# Redesigning a Minibinder Against a Bacterial PIN-Domain Protein

The target was a PIN domain-containing protein from Geobacteraceae, a family of bacteria. PIN domains are typically nucleases, which cut RNA with the help of clustered acidic residues.

Target sequence: MKLWLLDADVIIKLLEIDVFDKLVDMHDLHVASTVVFEVKHYKRDGRKILVDFRAQYIDSGRVTETFATADEMQEVLKRLPPLRRQSIHAGETESLAVLVRQEELTICTFDSAAIKTLPFLDVTERAVSAERLLRTSGLTLSPGYKLDPRLSEEYFKSNIEQGLREFVYSHSG

The binder was a small helical protein of 72 residues.

Starting binder sequence: MITEQEAYDFFKNEARQFIEFMRKSYTAEEIKEHLKELLDDPDYKKFDGFDPEVMDTILKRIEEESNEYIDQ

Computed backbone of the complex, before any changes:
Amino acid sequence: MKLWLLDADVIIKLLEIDVFDKLVDMHDLHVASTVVFEVKHYKRDGRKILVDFRAQYIDSGRVTETFATADEMQEVLKRLPPLRRQSIHAGETESLAVLVRQEELTICTFDSAAIKTLPFLDVTERAVSAERLLRTSGLTLSPGYKLDPRLSEEYFKSNIEQGLREFVYSHSG
Amino acid sequence: MITEQEAYDFFKNEARQFIEFMRKSYTAEEIKEHLKELLDDPDYKKFDGFDPEVMDTILKRIEEESNEYIDQ
């Protein structure tokens, strides 16, 4: 059983395509506390659907809430180049801090800014695309449906490669 | 200190990487729609060290230049 750490944008997209509850029932899902507050709604058929994530998933014990201290988040930010530091959300920063602290977790994110930070934090092999998480769960989309390109394994791998190049360049002096 | 030119170059490079990825499978119009969504991130408007209006100008310039690039 893997311990999956999801960011807010992934959760919102999984709700939009109606697979999140299936993943909750199949896996041990973890979220950072900031992410709980960031998941407030999602869109379906052009309509905004409100989510009380804490009541529906945290209080019920279906998803595990984790947190990082301000000091732990600051230590993560110090390891990032200045431009990367400015490009990530608070929920992503807390999630990365939890990831660094807890070696058994694997993060699922599609945000290119967050993915590109992984080499700087030495956690590149502890991350997975949303597409890969879905495939691992037996939840693949039917032929003819286009997955959001940012959820794809190809996009994830492209961002990993770019983050690795940036890391190597920054440390090649 | 991050300069306006450094911020412009950073987001221009991010946009170009996204576009080149998308060109493998998507039409120019689809790329423009996804790019607009990508660049319309509130955190980019609060990019530290800059007046929010300056960041809006930089990001709008990048979108406009990127749309021309996409059509090439």

Every structure and every binding outcome described here was computed by a predictive model; none was measured in a laboratory.

The modelled site on the target was chemically mixed. Target residues P82, L83, P149 and Y155 offered greasy or aromatic surface, while R84, K116, K146 and R150 supplied positive charge. The starting binder met them with two helices and nearby loops. Its F10 and I2 lay against the L83 region, F21, M22 and Y26 covered the stretch from K146 to Y155, and E14, E30 and E37 formed salt bridges with basic target residues.

Each mutant below was built on the baseline, meaning the best design up to that point.

## 1. F21L

Residue F21, on the binder's first helix, lay against E154 and Y155 of the target. The replacement, leucine, was also hydrophobic but had no aromatic ring.

The predicted binding call for F21L against the target was a loss, of plain size, and the baseline stood. The model gave no dependable placement for L21, so its contacts could not be read. A likely reason is that leucine offered less surface to Y155 than the flat ring had.

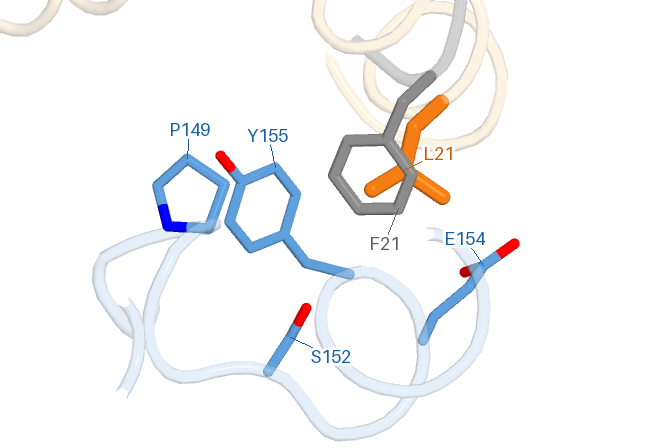
Close-up of F21L with target residues P149, S152, E154 and Y155; the old side chain is gray, the new one orange and the target blue. Each close-up shows one of several predicted models, with close polar atoms joined by dashes; the text follows the consensus of the predictions, so the two can differ.

## 2. D41E

D41, on the second helix, hydrogen-bonded to H89 of the target. Glutamate kept the negative charge on a side chain one carbon longer.

With D41E, the binder was predicted to bind the target more avidly, by a plain margin, and the mutant became the baseline. E41 gave up H89 and formed a salt bridge with target R150, while the binder's E37 lost its own bridge to that arginine. Elsewhere F18 gained contact with R150, and F47 with S87. The extra reach toward a basic residue may have helped, although one salt bridge was exchanged for another.

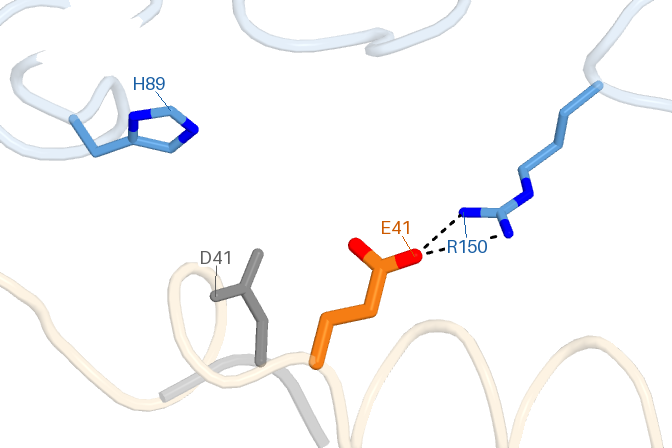
Close-up of D41E with target residues H89 and R150.

## 3. F10W/E14K/K46A/D48N

Four replacements came together. F10 packed against L83, R84 and S87 of the target. E14 formed salt bridges with R84 and K116, though it also lay near the like-charged E166. K46 made only slight contact with Q86, and D48 hydrogen-bonded to Q86 through its backbone.

Introducing F10W/E14K/K46A/D48N into the binder was predicted to weaken binding greatly, so the baseline was kept. No trustworthy pose emerged for any of the four. E14K placed a positive charge where the target was already positive, a plausible source of trouble, but the set does not show which replacement was responsible.

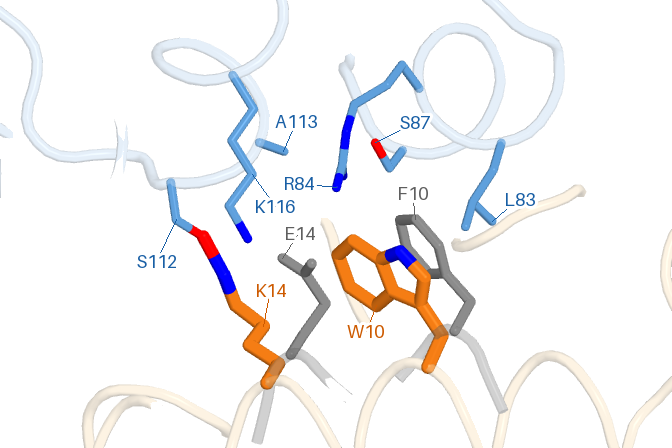
Close-up of F10W and E14K with target residues L83, R84, S87, S112, A113 and K116.

## 4. Y26Q

Y26, in the loop between the binder's first two helices, rested on target residues K146 and P149. Glutamine removed the ring and left a polar, flexible chain.

Y26Q appeared strongly detrimental to predicted binding, and the baseline was unchanged. The model could not place Q26 with confidence. Aromatic rings pack well on proline, and glutamine probably could not replace that contact.

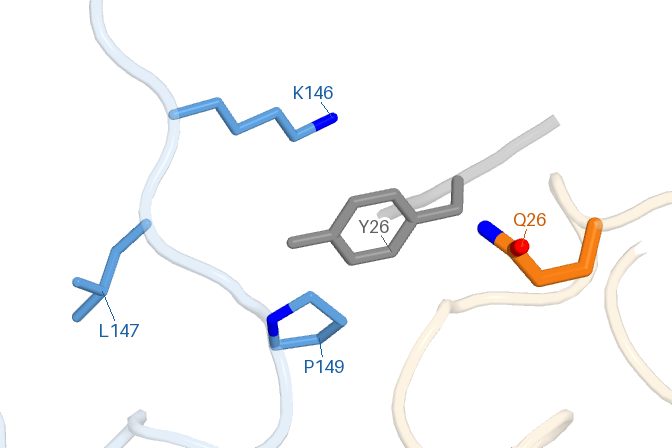
Close-up of Y26Q, with the mutant laid onto the earlier design's pose, near target residues K146, L147 and P149.

## 5. M22F/H34W

M22 on the first helix and H34 on the second both packed against P149 of the target. Both were exchanged for larger aromatic residues.

The predicted binding call for M22F/H34W was a gain, again of plain size, and the pair was carried forward. F22 now touched P149, R150 and Y155, and W34 touched P149 and R150. The binder's E37 regained its salt bridge with R150 and F21 reached S158, whereas K24 lost a salt bridge with E154 and Y26 lost its contact with K146. Broader aromatic surface over P149 probably contributed, but the two replacements were not separated.

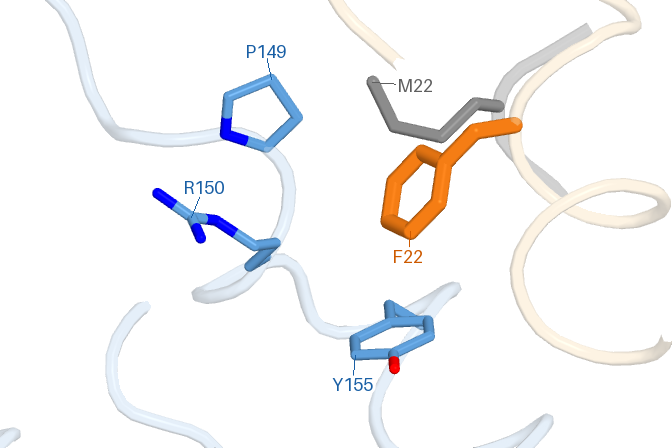
Close-up of M22F with target residues P149, R150 and Y155.

## 6. Y26E/W34S

This mutant altered two aromatic residues at once. In the baseline, Y26 packed on P149, and W34 on P149 and R150. Glutamate brought negative charge to the loop, and serine left only a small polar group on the helix.

With Y26E/W34S, the binder was predicted to bind far less avidly, and the baseline remained. Neither new residue had a reliable position. The likely cause is the loss of two aromatic surfaces from P149; the nearby positive charge of K146 evidently did not compensate.

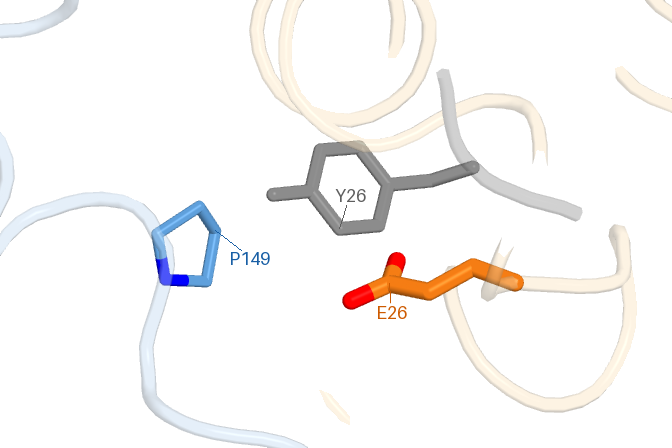
Close-up of Y26E with target residue P149.

## 7. F11Q

F11, on the first helix, had no steady contact with the target despite its size. Glutamine exchanged a greasy side chain for a polar one.

If F11Q was introduced into the binder, predicted binding stayed about the same, so the baseline was not replaced. Q11 also made no steady contact. Elsewhere the backbones of binder D48 and target Q86 formed a hydrogen bond, and Y44 left S87. A side chain that touches little of the target can often be changed at little cost.

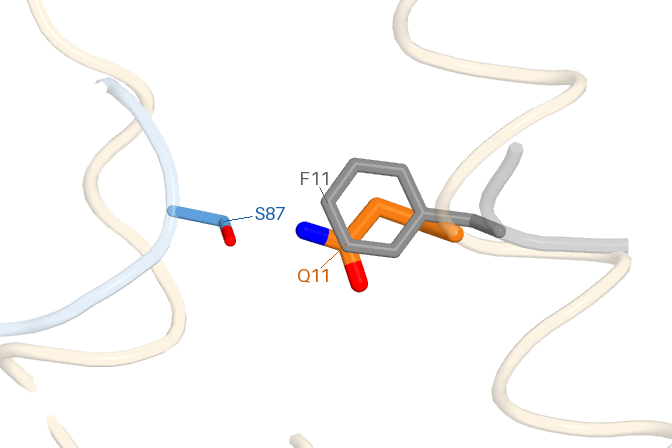
Close-up of F11Q with target residue S87.

## 8. W34H/E41S/K46N/M55L

W34 packed on P149 and R150 of the target, and E41 touched H89 only slightly. K46 and M55, the latter on the third helix, had no steady target contact. W34H restored the starting residue at that position.

W34H/E41S/K46N/M55L appeared detrimental to predicted binding, to a plain degree, and was not adopted. H34, S41 and L55 had no steady target contact, while N46 brushed Q86. D43 regained a hydrogen bond to H89. The loss of tryptophan's packing is the most visible change, though the other replacements may have contributed.

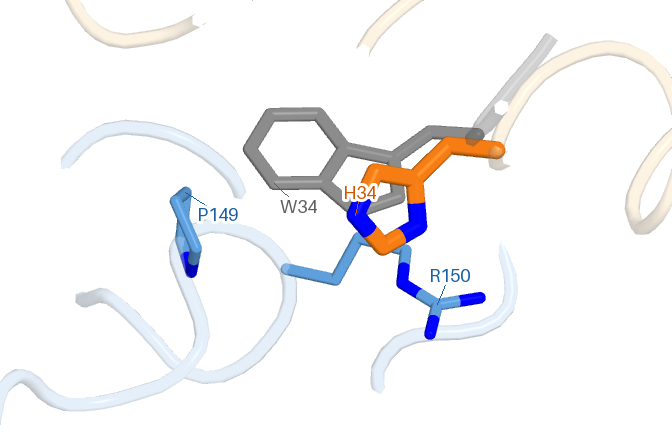
Close-up of W34H with target residues P149 and R150.

## 9. I2Y/A7L/Q17S/W34F

I2 packed on P82 and L83 of the target, and A7 lightly touched L83. Q17 hydrogen-bonded to K116 and packed on Q162, while W34 covered P149 and R150.

The predicted binding call for I2Y/A7L/Q17S/W34F was a heavy loss, and the baseline stood. Y2 and L7 kept the contacts of their predecessors. S17 hydrogen-bonded to Q162 instead of K116, and F34 kept P149 but lost R150, as did the binder's F22. The weaker cover over R150 may have mattered, but the contacts do not fully explain so large a drop.

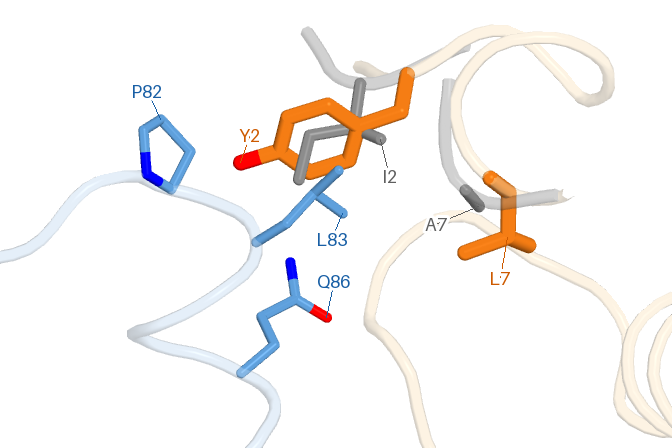
Close-up of I2Y and A7L with target residues P82, L83 and Q86.

## 10. F21V

F21 now packed on E154, Y155 and S158 of the target. Valine was smaller still than the leucine tried earlier.

With F21V, the binder was predicted to bind the target far less avidly, and the baseline was retained. V21 still met E154 and Y155 but no longer S158. The whole pose shifted: F22 and W34 both came away from R150, while E14 and Q17 found new hydrogen bonds, to S112 and to S158 and N159 respectively. The short side chain probably filled too little space to hold the original arrangement.

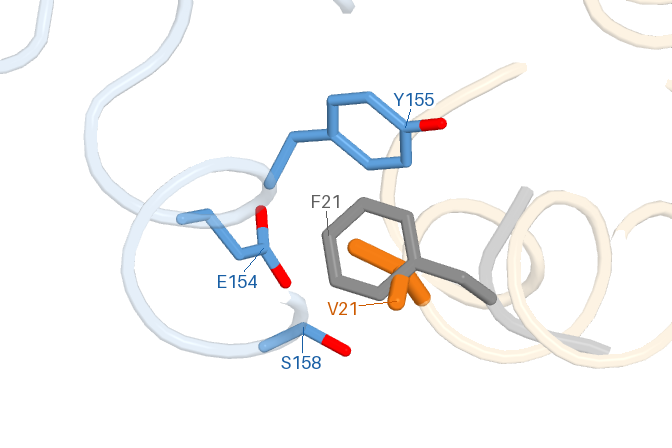
Close-up of F21V with target residues E154, Y155 and S158.

## 11. F11Q/L38F/P42R/K46N

Four replacements were combined, including F11Q again. F11, P42 and K46 had no steady target contact, and L38, on the second helix, only grazed S112.

Introducing F11Q/L38F/P42R/K46N was predicted to improve binding, by a plain margin, and this mutant became the baseline. The pose shifted. Q11 hydrogen-bonded to S87, F38 lightly touched S112 and Y155, and N46 made no steady contact. R42 lay near the like-charged R84, and E41 near the acidic D9, E92 and D111, neither an obvious advantage. Because F11Q alone had changed little, the gain apparently depended on the other replacements or on the combination; the contacts do not settle which.

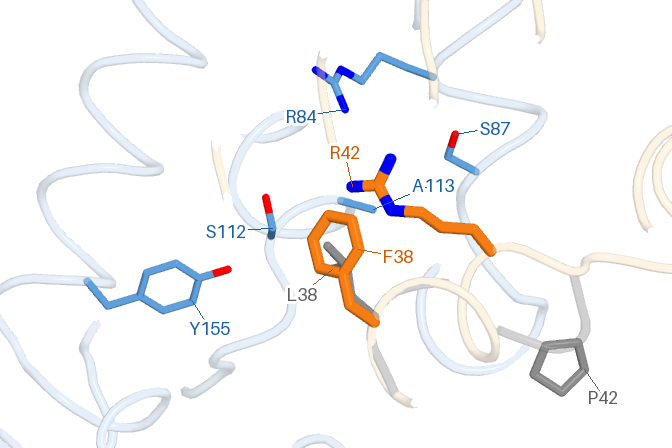
Close-up of L38F and P42R, with the old binder laid onto the new pose, near target residues R84, S87, S112, A113 and Y155.

## 12. E37T

E37, on the second helix, formed a salt bridge with R150 of the target. Threonine was shorter and uncharged.

E37T appeared severely detrimental to predicted binding, and the baseline was kept. T37 only grazed R150, although R42 gained a hydrogen bond to S112. Loss of the opposite charge facing R150 is the likeliest reason.

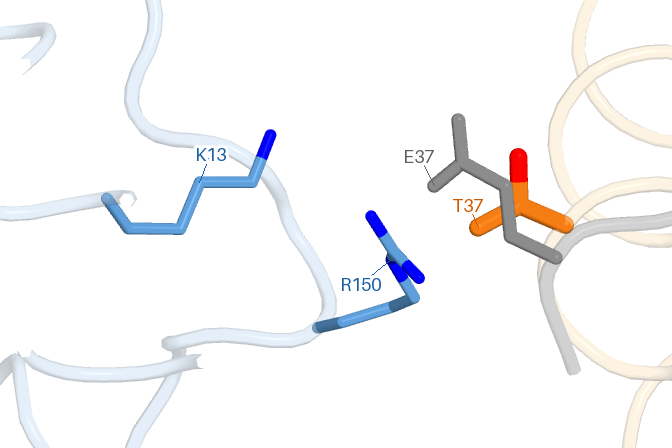
Close-up of E37T with target residues K13 and R150.

## 13. Q11R/Q17M/E41T/Y44H

Q11 hydrogen-bonded to S87 of the target and Q17 to K116. E41 lay near the acidic D9, E92 and D111, and Y44 slightly touched Q86.

The predicted binding call for Q11R/Q17M/E41T/Y44H was a large loss, so the baseline remained. None of the new residues had a dependable placement. Methionine could not reproduce the hydrogen bond from position 17 to K116, which may have contributed, but the four effects cannot be separated.

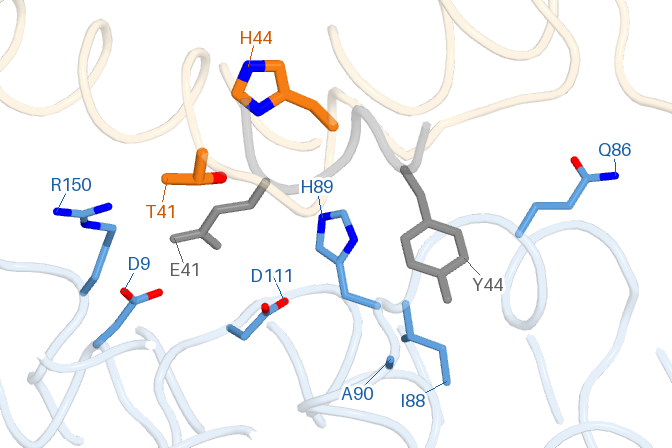
Close-up of E41T and Y44H with target residues D9, Q86, I88, H89, A90, D111 and R150.

## 14. Q17E/Y44F/F47G/M55L

Q17 hydrogen-bonded to target K116, and Y44 lightly touched Q86. F47 packed on R85 and Q86, and M55 on Q86.

With Q17E/Y44F/F47G/M55L, the binder was predicted to bind the target about as before, and the baseline was not replaced. E17 formed a salt bridge with K116 and packed on Q162. F44 and L55 kept their predecessors' contacts, but G47 had none that was steady. The new salt bridge may have offset the lost phenylalanine contact, or neither may have mattered much.

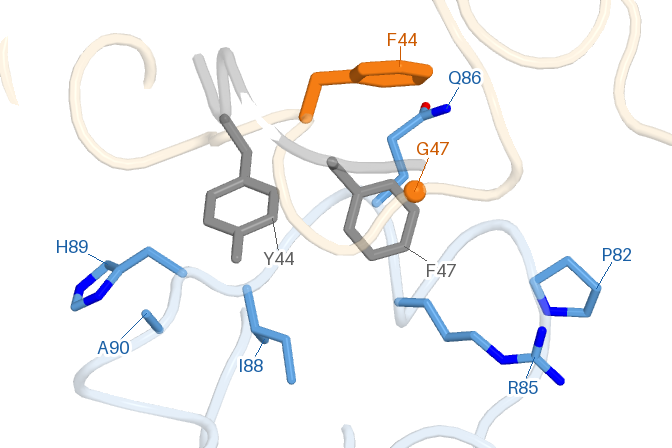
Close-up of Y44F and F47G with target residues P82, R85, Q86, I88, H89 and A90.

## 15. Q17E

This mutant tested the replacement at position 17 alone. Q17 hydrogen-bonded to K116 of the target, and glutamate added a negative charge.

If Q17E was introduced into the binder, predicted binding stayed about the same, and the baseline was unchanged. E17 formed a salt bridge with K116, while F47 lost its contact with R85. Both side chains could engage the lysine, which may be why the exchange made little difference.

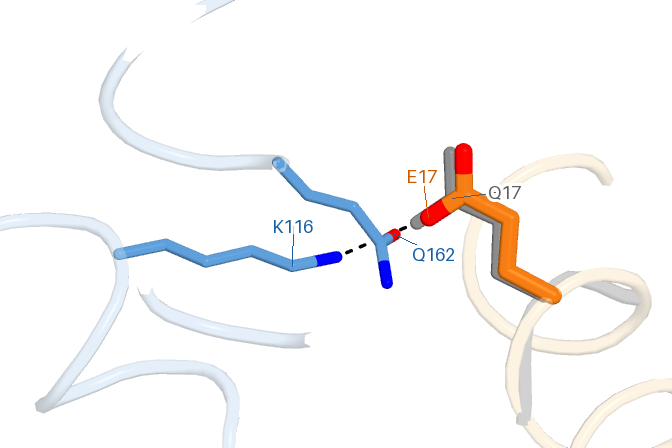
Close-up of Q17E with target residues K116 and Q162.

## The final design

The best design was the mutant from section 11, which carried D41E, M22F, H34W, F11Q, L38F, P42R and K46N relative to the start. Its predicted binding was far better than that of the starting binder.

Final binder sequence: MITEQEAYDFQKNEARQFIEFFRKSYTAEEIKEWLKEFLDERDYKNFDGFDPEVMDTILKRIEEESNEYIDQ

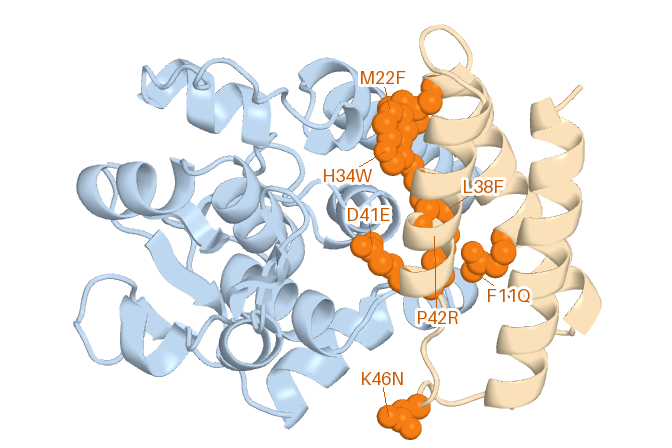
The whole final complex, with the target pale blue, the binder pale orange and the side chains that differ from the start shown as orange spheres.

## What this target wants from a binder

The predictions favor an aromatic cluster over the target's P149, R150 and Y155. Position 21 gave the clearest lesson: phenylalanine outperformed both leucine and valine, each tested alone. Position 26 favored tyrosine; glutamine alone failed badly, and glutamate failed alongside another replacement. Phenylalanine at 22 and tryptophan at 34 entered together with a gain. Serine, histidine and phenylalanine at 34 all appeared in weaker mutants, but never alone, so the preference for tryptophan is probable, not proven.

Charge mattered too. An acid at position 37, facing R150, was strongly favored over threonine. At position 17, glutamine and glutamate served equally well opposite K116, while serine and methionine appeared only in losing combinations. Glutamate beat aspartate at position 41 in the early baseline, yet it later sat near target acids, so its benefit in the final pose is uncertain.

At the L83 end, I2, F10 and E14 supplied greasy contact and negative charge, but their replacements were tested only in groups. Keeping them is the cautious choice. F47 seemed less critical, since a group that included glycine there held its ground.

What the predictions advise against is trimming the aromatic residues around P149 and Y155, or removing the negative charge that faces R150. Placing positive charge opposite R84 and K116 also looks unwise, though that rests on a single mixed mutant.